The starting design was a nanobody against CcmA, a bacterial protein involved in cell shape determination.

Target sequence: MAMSRREETSNPGSINAVLGRGSSFEGKLNFEGTVRIEGKFGGEIHTSDTLVIGEGAEVKAEIFAGTVIVSGGRVTGNIRAKTLIELEKEARVYGSLESPAVKIDRGVIFEGTCKMEKLDEPKLKPVASVEKA

Starting nanobody: QVQLQESGGGLVQPGGSLRLSCAASGDISGLEIVGWYRQSPGKQRELVATITSDGFTNHVYSVKGRFTISRENAKNAWYLQMNSLKPEDTGVYYCHAMDEDGRKSWGQGTQVTVSS

Predicted starting complex, target first:
């Protein structure tokens, strides 16, 4: 019997950090690499890398990331991304967006404010008063 | 069609508190999200806080820990408790609502002045 070990697992793009459909989590999520959320999340999300919010997600969170891609679903909260915020078709986003680059596709429902810093490095520094506990 | 009316603005010293109220003229169950914006002279209107129909709150970073949005579904109203006020919080505060189709409703605004 030959067993394909290819089944092992999650890949870098949609690995075990997928908060899948039907799940509900509240808390502080810290990660490296790419995490995809397809379920309900409430709280805070911190990463220097990429957060993807997929179709069907309901994310109610403060988000600090390198890149944030909202490919669908609903996000309520503040999004600060060091590199890029991308809102793709079907996304519904309510809150503030802060990033040197923001891309909003046609069909996105966005309500809130958007602040784009031009040039080299935006001054997107974490506030020291943000607790890490 | 929902009409919104703010109340509770005024003059306050730094460190003081105010509570803003937004009263809606009708049922707010069809409003996907409600919230508060503010506009200081010479600046763009900016989001302050939001709350969903099921009670999830969001506050922009500059007011986090000092302001608290809340809602009373039975009264078709929502509120902004503003503590530890700073001069930079001075501005006209607007209550705001949006339904799932993106249709917006705005209040007329109430002045908040924090004098140093």
């Amino acid at each position: 019997m030959a067993m394909s070990r290819r089944e092992e697992t999650s890949n870098p793009g949609s690995i075990n950090a997928v908060l899948g459909r039907g799940s509900s989590f509240e808390g502080k999520l810290n990660f490296e690499g790419t995490v995809r959320i397809e379920g309900k999340f409430g709280g805070e999300i911190h990463t220097s890398d990429t957060l993807v919010i997929g179709e069907g997600a309901e994310v109610k969170a403060e988000i600090f990331a390198g890149t944030v891609i909202v490919s669908g679903g609903r996000v309520t909260g503040n999004i600060r991304a060091k590199t890029l915020i991308e809102l793709e078709k079907e996304a519904r986003v309510y809150g503030s967006l802060e990033s040197p680059a923001v891309k909003i596709d046609r069909g996105v429902i966005f309500e809130g404010t958007c602040k784009m810093e031009k040039l080299d490095e935006p001054k997107l520094k974490p506030v020291a008063s943000v607790e890490k506990a | 069609q929902v009409q919104l009316q703010e109340s509770g603005g005024g003059l306050v010293q730094p460190g003081g508190s105010l509570r803003l109220s937004c009263a809606a003229s009708g049922d707010i169950s069809g409003l996907e999200i409600v919230g508060w914006y503010r506009q200081s002279p010479g600046k763009q209107r900016e989001l302050v806080a939001t709350i969903t129909s099921d009670g999830f709150t969001n506050h922009v970073y500059s007011v986090k820990g000092r302001f608290t949005i809340s809602r009373e579904n039975a009264k078709n109203a929502w509120y902004l408790q503003m503590n530890s006020l700073k001069p930079e919080d001075t501005g006209v505060y607007y209550c705001h609502a949006m339904d799932e189709d993106g249709r917006k409703s705005w209040g007329q605004g109430t002045q908040v002045t924090v004098s140093s």

The structures and binding effects described here, however plausible, are only computed predictions. Residues are numbered sequentially along each chain, not by an antibody scheme.

The nanobody lay across the target's strands. In CDR1, E32 formed salt bridges with target R74 and R92, and both E32 and I33 rested on target Y94. In CDR2, D54 paired with target K60, F56 lay against K60 and T76, and N58 and H59 hydrogen-bonded to target N78. CDR3 residues H96, M98 and K104 surrounded target E111, as did framework Y37. Framework L47, Y61 and K64 extended the interface. Each design was compared with the template, the best design up to that point.

## F56I and H59T

After F56I and H59T, the binder was predicted to bind more loosely. I56 kept the phenylalanine's contact with target T76 but no longer reached K60. T59 only grazed target E62 and N78, without the backbone hydrogen bond H59 had made to N78. Either loss could have mattered.

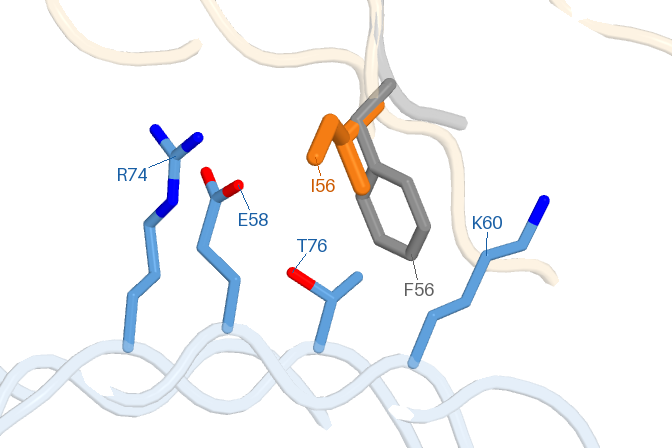
F56I near target K60 and T76, with the old binder laid onto the new pose; in the close-ups, old side chains are gray, new ones orange and target residues blue. The close-ups each come from a single predicted structure, whose polar contacts are dashed; the text counts only contacts that most of the models share.

## D54E and N58T

Modelled with the target, the D54E and N58T design seemed a weaker binder. E54 preserved the salt bridge to target K60. T58 still lay against target G77 but lost the hydrogen bond to N78, and binder E32 stopped packing against target Y94. The missing hydrogen bond was a plausible cause, though neither mutation was tested alone.

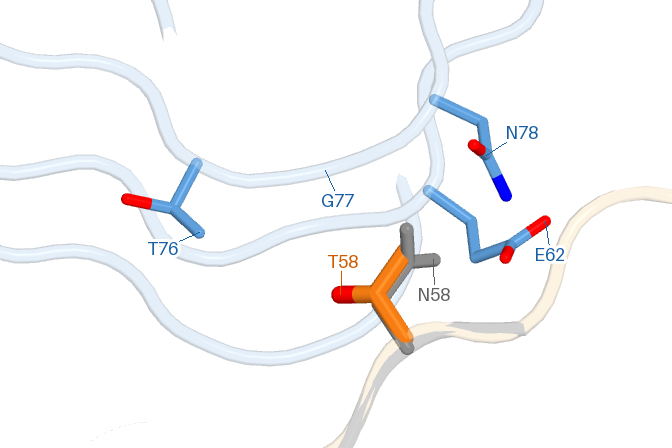
N58T near target G77 and N78, with the old binder laid onto the new pose.

## E32Q

The affinity of the E32Q design was estimated to be close to the template's, and the mutation was not kept. Glutamine held none of the glutamate's contacts with target R74, R92 and Y94, while binder Y61 gained a hydrogen bond to target E62. The salt bridges may have been worth less than they looked, as is common when charges are exposed to water.

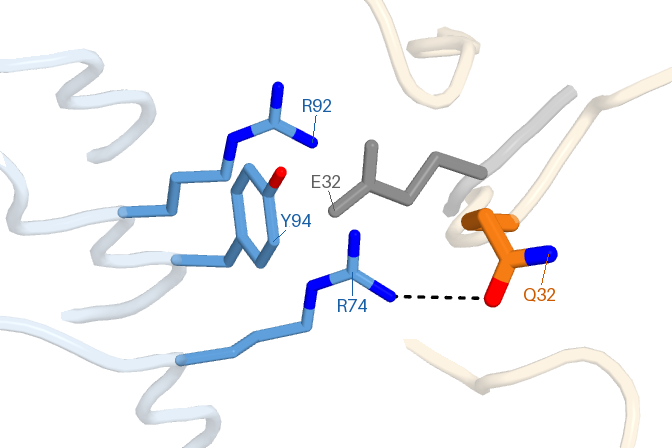
E32Q with target R74, R92 and Y94.

## M98R

The M98R design was predicted to bind far worse. Methionine had packed against target Y94 and E111, and with arginine no reliable pose emerged. A nearby glutamate might seem to invite a positive charge, but target E111 already had binder Y37, H96 and K104 as partners. The site probably suited a flexible nonpolar chain better than a bulky charged one.

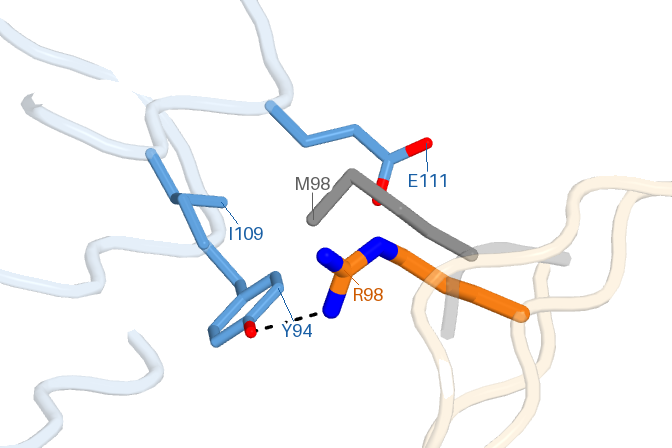
M98R with target Y94, I109 and E111.

## E32D and F56V

With E32D and F56V, predicted affinity was lower than the template's. The shorter D32 kept the salt bridge to target R74 and the hydrogen bond to Y94, but lost R92 and the packing on Y94. V56 touched target K60 but not T76, and binder Y37 lost its packing against target G112. Like isoleucine, valine covered only part of what the ring had spanned, although its effect could not be separated from that of E32D.

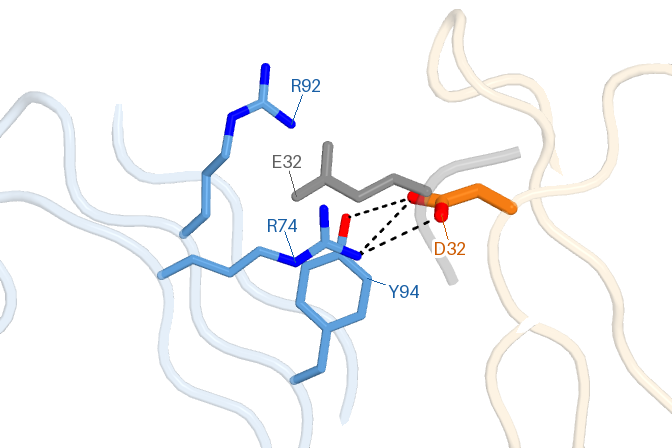
E32D with target R74, R92 and Y94.

## N58H and K104Y

After N58H and K104Y, the binder was expected to bind much more loosely. The mutations replaced an asparagine hydrogen-bonded to target N78 and a lysine paired with target E111, putting rings at two separate polar sites. The complex could not be modelled with confidence, so the new contacts and each mutation's share remained unknown.

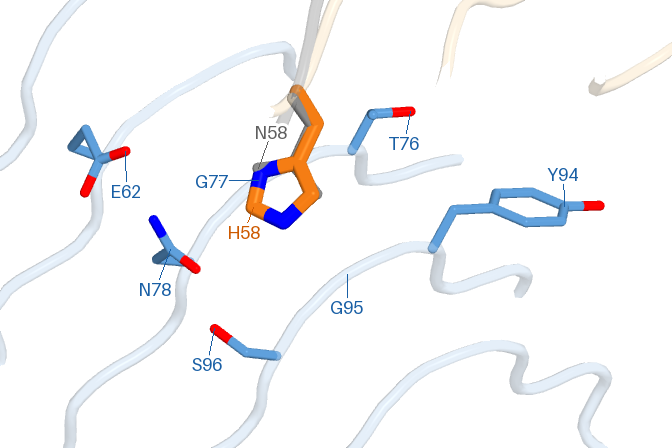
N58H near target T76, G77 and N78.

## I33L and R103E

In the modelled complex, the I33L and R103E design appeared to be a stronger binder, and it became the template. L33 kept the contact with target Y94 and also reached E111, perhaps because leucine branches farther from the backbone. Binder Y61 gained a hydrogen bond to target E62. Position 103 had no steady target contact with either residue, so the contacts pointed to L33, though a charge effect from R103E was possible.

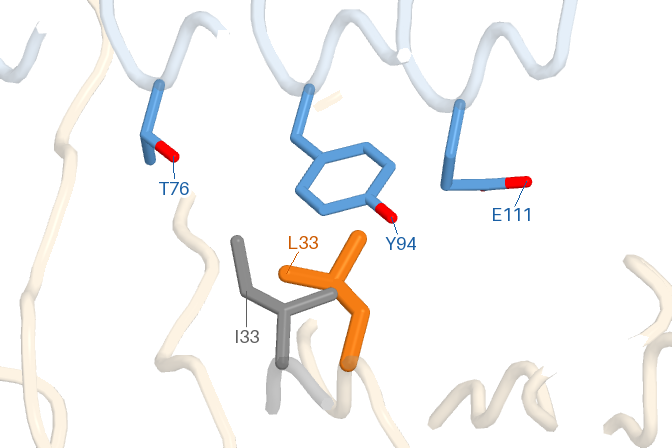
I33L with target T76, Y94 and E111.

## L33R

Affinity with L33R was estimated to be far below the template's. Leucine had packed against target Y94 and E111, whereas the arginine design found no dependable pose. As at binder position 98, a long charged side chain seemed poorly suited to this patch, despite the neighboring glutamate.

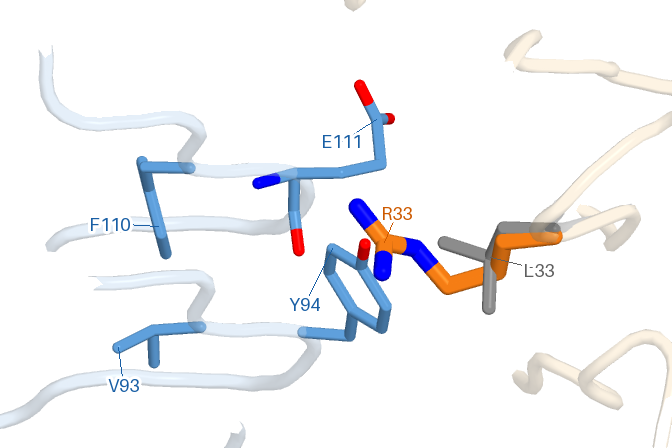
L33R near target Y94 and E111, with the variant laid onto the earlier design's pose.

## L33K and T52W

The design with L33K and T52W was expected to bind far worse. Lysine again brought a charge to the leucine's place against target Y94 and E111, and tryptophan replaced a small threonine that had only brushed target T76. No convincing pose was obtained. Given L33R, the lysine may have sufficed, leaving the tryptophan's effect unclear.

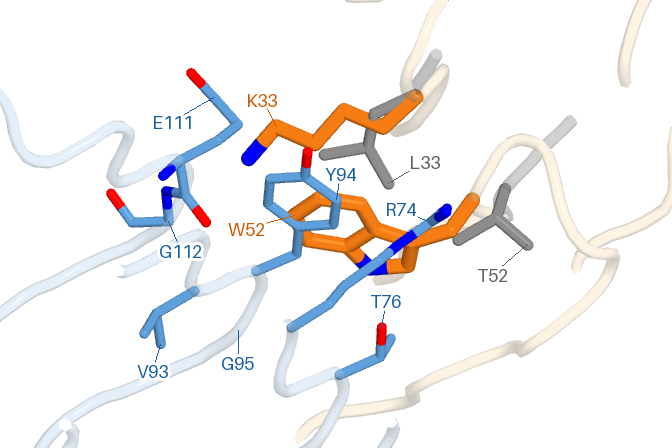
T52W and L33K near target T76, Y94 and E111, with the variant laid onto the earlier design's pose.

## F56Y

F56Y gave a higher predicted affinity and was carried into the template. Tyrosine lay against target K60 and T76 just as phenylalanine had, retaining the span that isoleucine and valine lacked. Its hydroxyl might have suited these polar surroundings, but no new contact explained the gain.

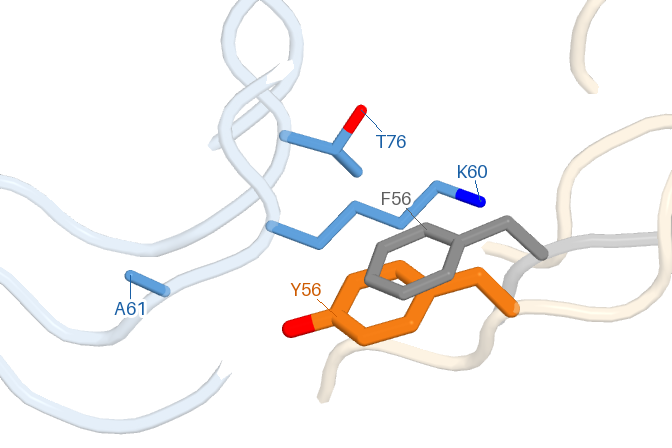
F56Y with target K60, A61 and T76.

## E32L

After E32L, the binder was predicted to hold the target more loosely. In this template, E32 formed a salt bridge with target R74 and packed against Y94. Leucine touched both but could not pair with the charge. Binder L33 also lost target E111, and binder E100 lost a backbone hydrogen bond to target R92. Since neutral glutamine had been tolerated, the cost probably came from a nonpolar group in a polar spot, or from the disturbed neighbors, more than from losing the charge.

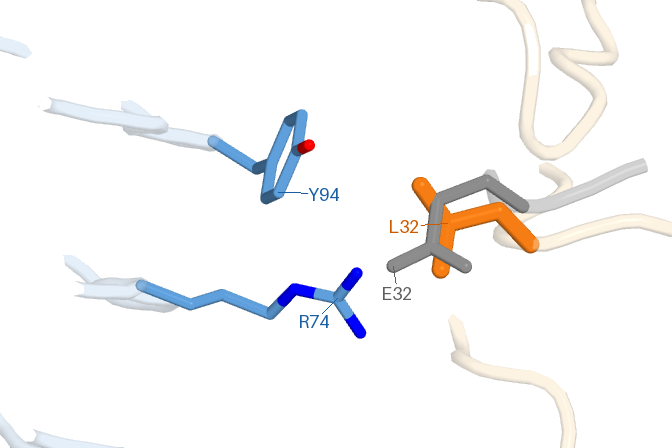
E32L with target R74 and Y94.

## T52I

Modelled in complex, the T52I design seemed a much stronger binder, and it became the template. Threonine had hardly touched target T76, but isoleucine packed against it, and binder E32 regained its salt bridge to target R92. Isoleucine keeps threonine's branched shape while being larger and nonpolar, so it probably filled a gap over T76.

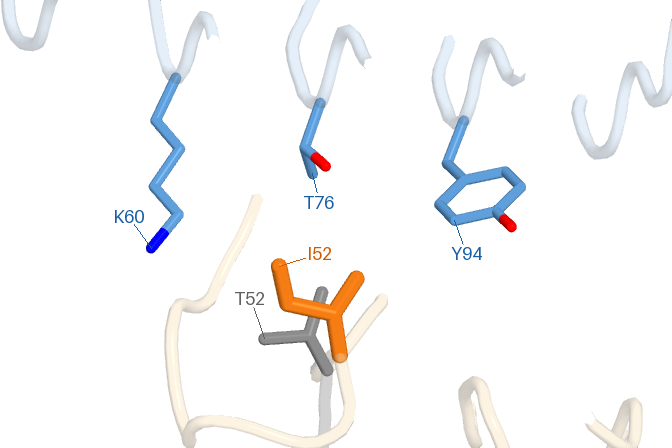
T52I with target K60, T76 and Y94.

## N58P

The N58P design's affinity was estimated to be far lower than the template's. Proline touched target T76 but gave up the packing on G77 and the hydrogen bond to N78. Salt bridges from binder E32 to target R92 and from binder K64 to target E62 also disappeared. Proline has no hydrogen-bond donor and constrains the backbone, which may explain why the losses spread.

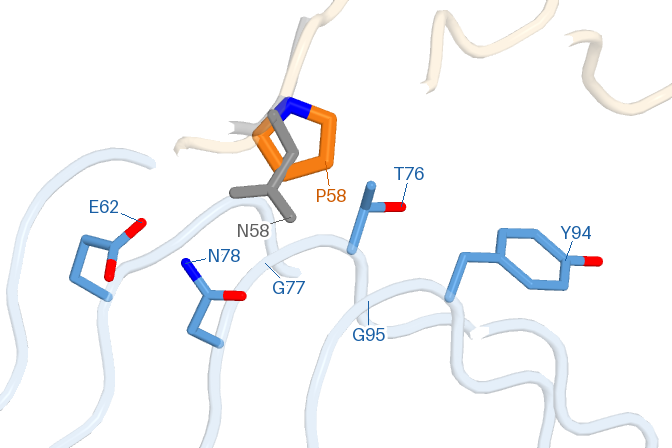
N58P near target T76, G77 and N78.

## L33I

The L33I design, which restored the starting residue, was predicted to bind worse. Isoleucine kept target Y94 but lost E111, and binder E32 lost its salt bridge to target R92. Because binder E103 stayed in place, this isolated the benefit of leucine. The two residues are isomers, so shape presumably made the difference.

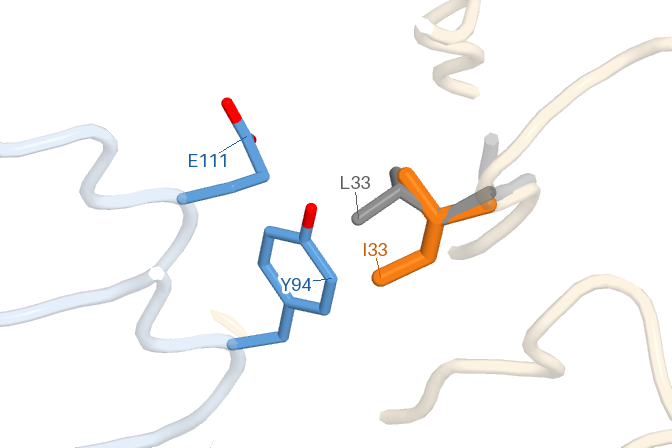
L33I with target Y94 and E111.

## L33M and I52F

With L33M and I52F, predicted affinity fell far below the template's. M33 kept both of leucine's partners, and F52 reached target Y94 as well as T76. However, binder E32 lost its packing on target Y94, M98 lost target I109, and E100 lost its backbone hydrogen bond to target R92. The ring may have crowded the area around Y94, though the methionine could also have contributed.

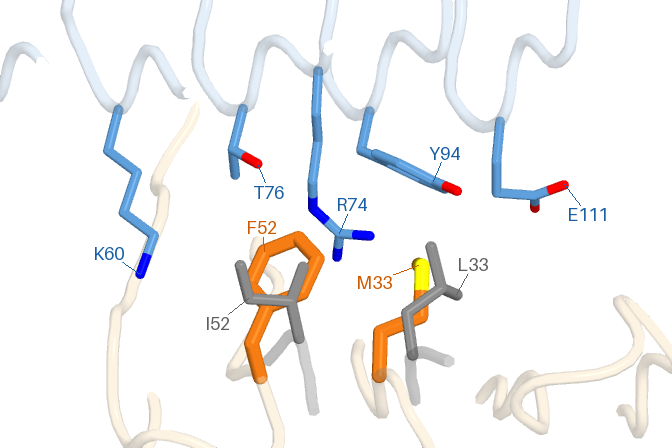
I52F and L33M near target T76, Y94 and E111.

## What the target wants

The best design was the one made by adding T52I, and it carried I33L, T52I, F56Y and R103E. It was predicted to bind far better than the starting nanobody, with a confidently modelled interface.

Final sequence: QVQLQESGGGLVQPGGSLRLSCAASGDISGLELVGWYRQSPGKQRELVATIISDGYTNHVYSVKGRFTISRENAKNAWYLQMNSLKPEDTGVYYCHAMDEDGEKSWGQGTQVTVSS

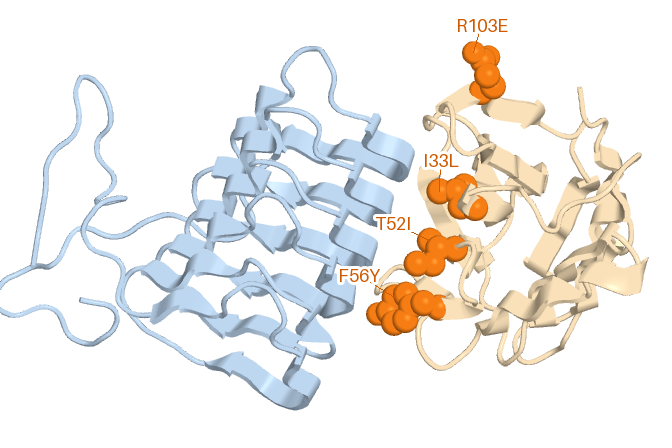
The whole final complex, with the target in pale blue, the binder in pale orange and side chains that differ from the start as orange spheres.

The predictions favored well-fitted nonpolar side chains over target T76, Y94 and E111: leucine at binder position 33, isoleucine at 52 and methionine at 98. At 56 they favored an aromatic ring spanning target K60 and T76, preferably tyrosine. At 58 they favored asparagine, hydrogen-bonded to target N78. Position 32 needed polarity more than charge, and the value of E103 was never isolated.

Around these positions, the best design kept binder Y37, H96 and K104 on target E111, D54 on K60, H59 on N78 and K64 on E62. Its framework L47 rested on target G95 and G112, and Y61 on R80. None of these was varied alone, so their individual worth stayed uncertain.

The predictions argued against arginine at binder positions 33 and 98, proline at 58 and leucine at 32. Lysine at 33, large rings at 52 and small branched residues at 56 also appeared unfavorable, though only in designs with a second mutation.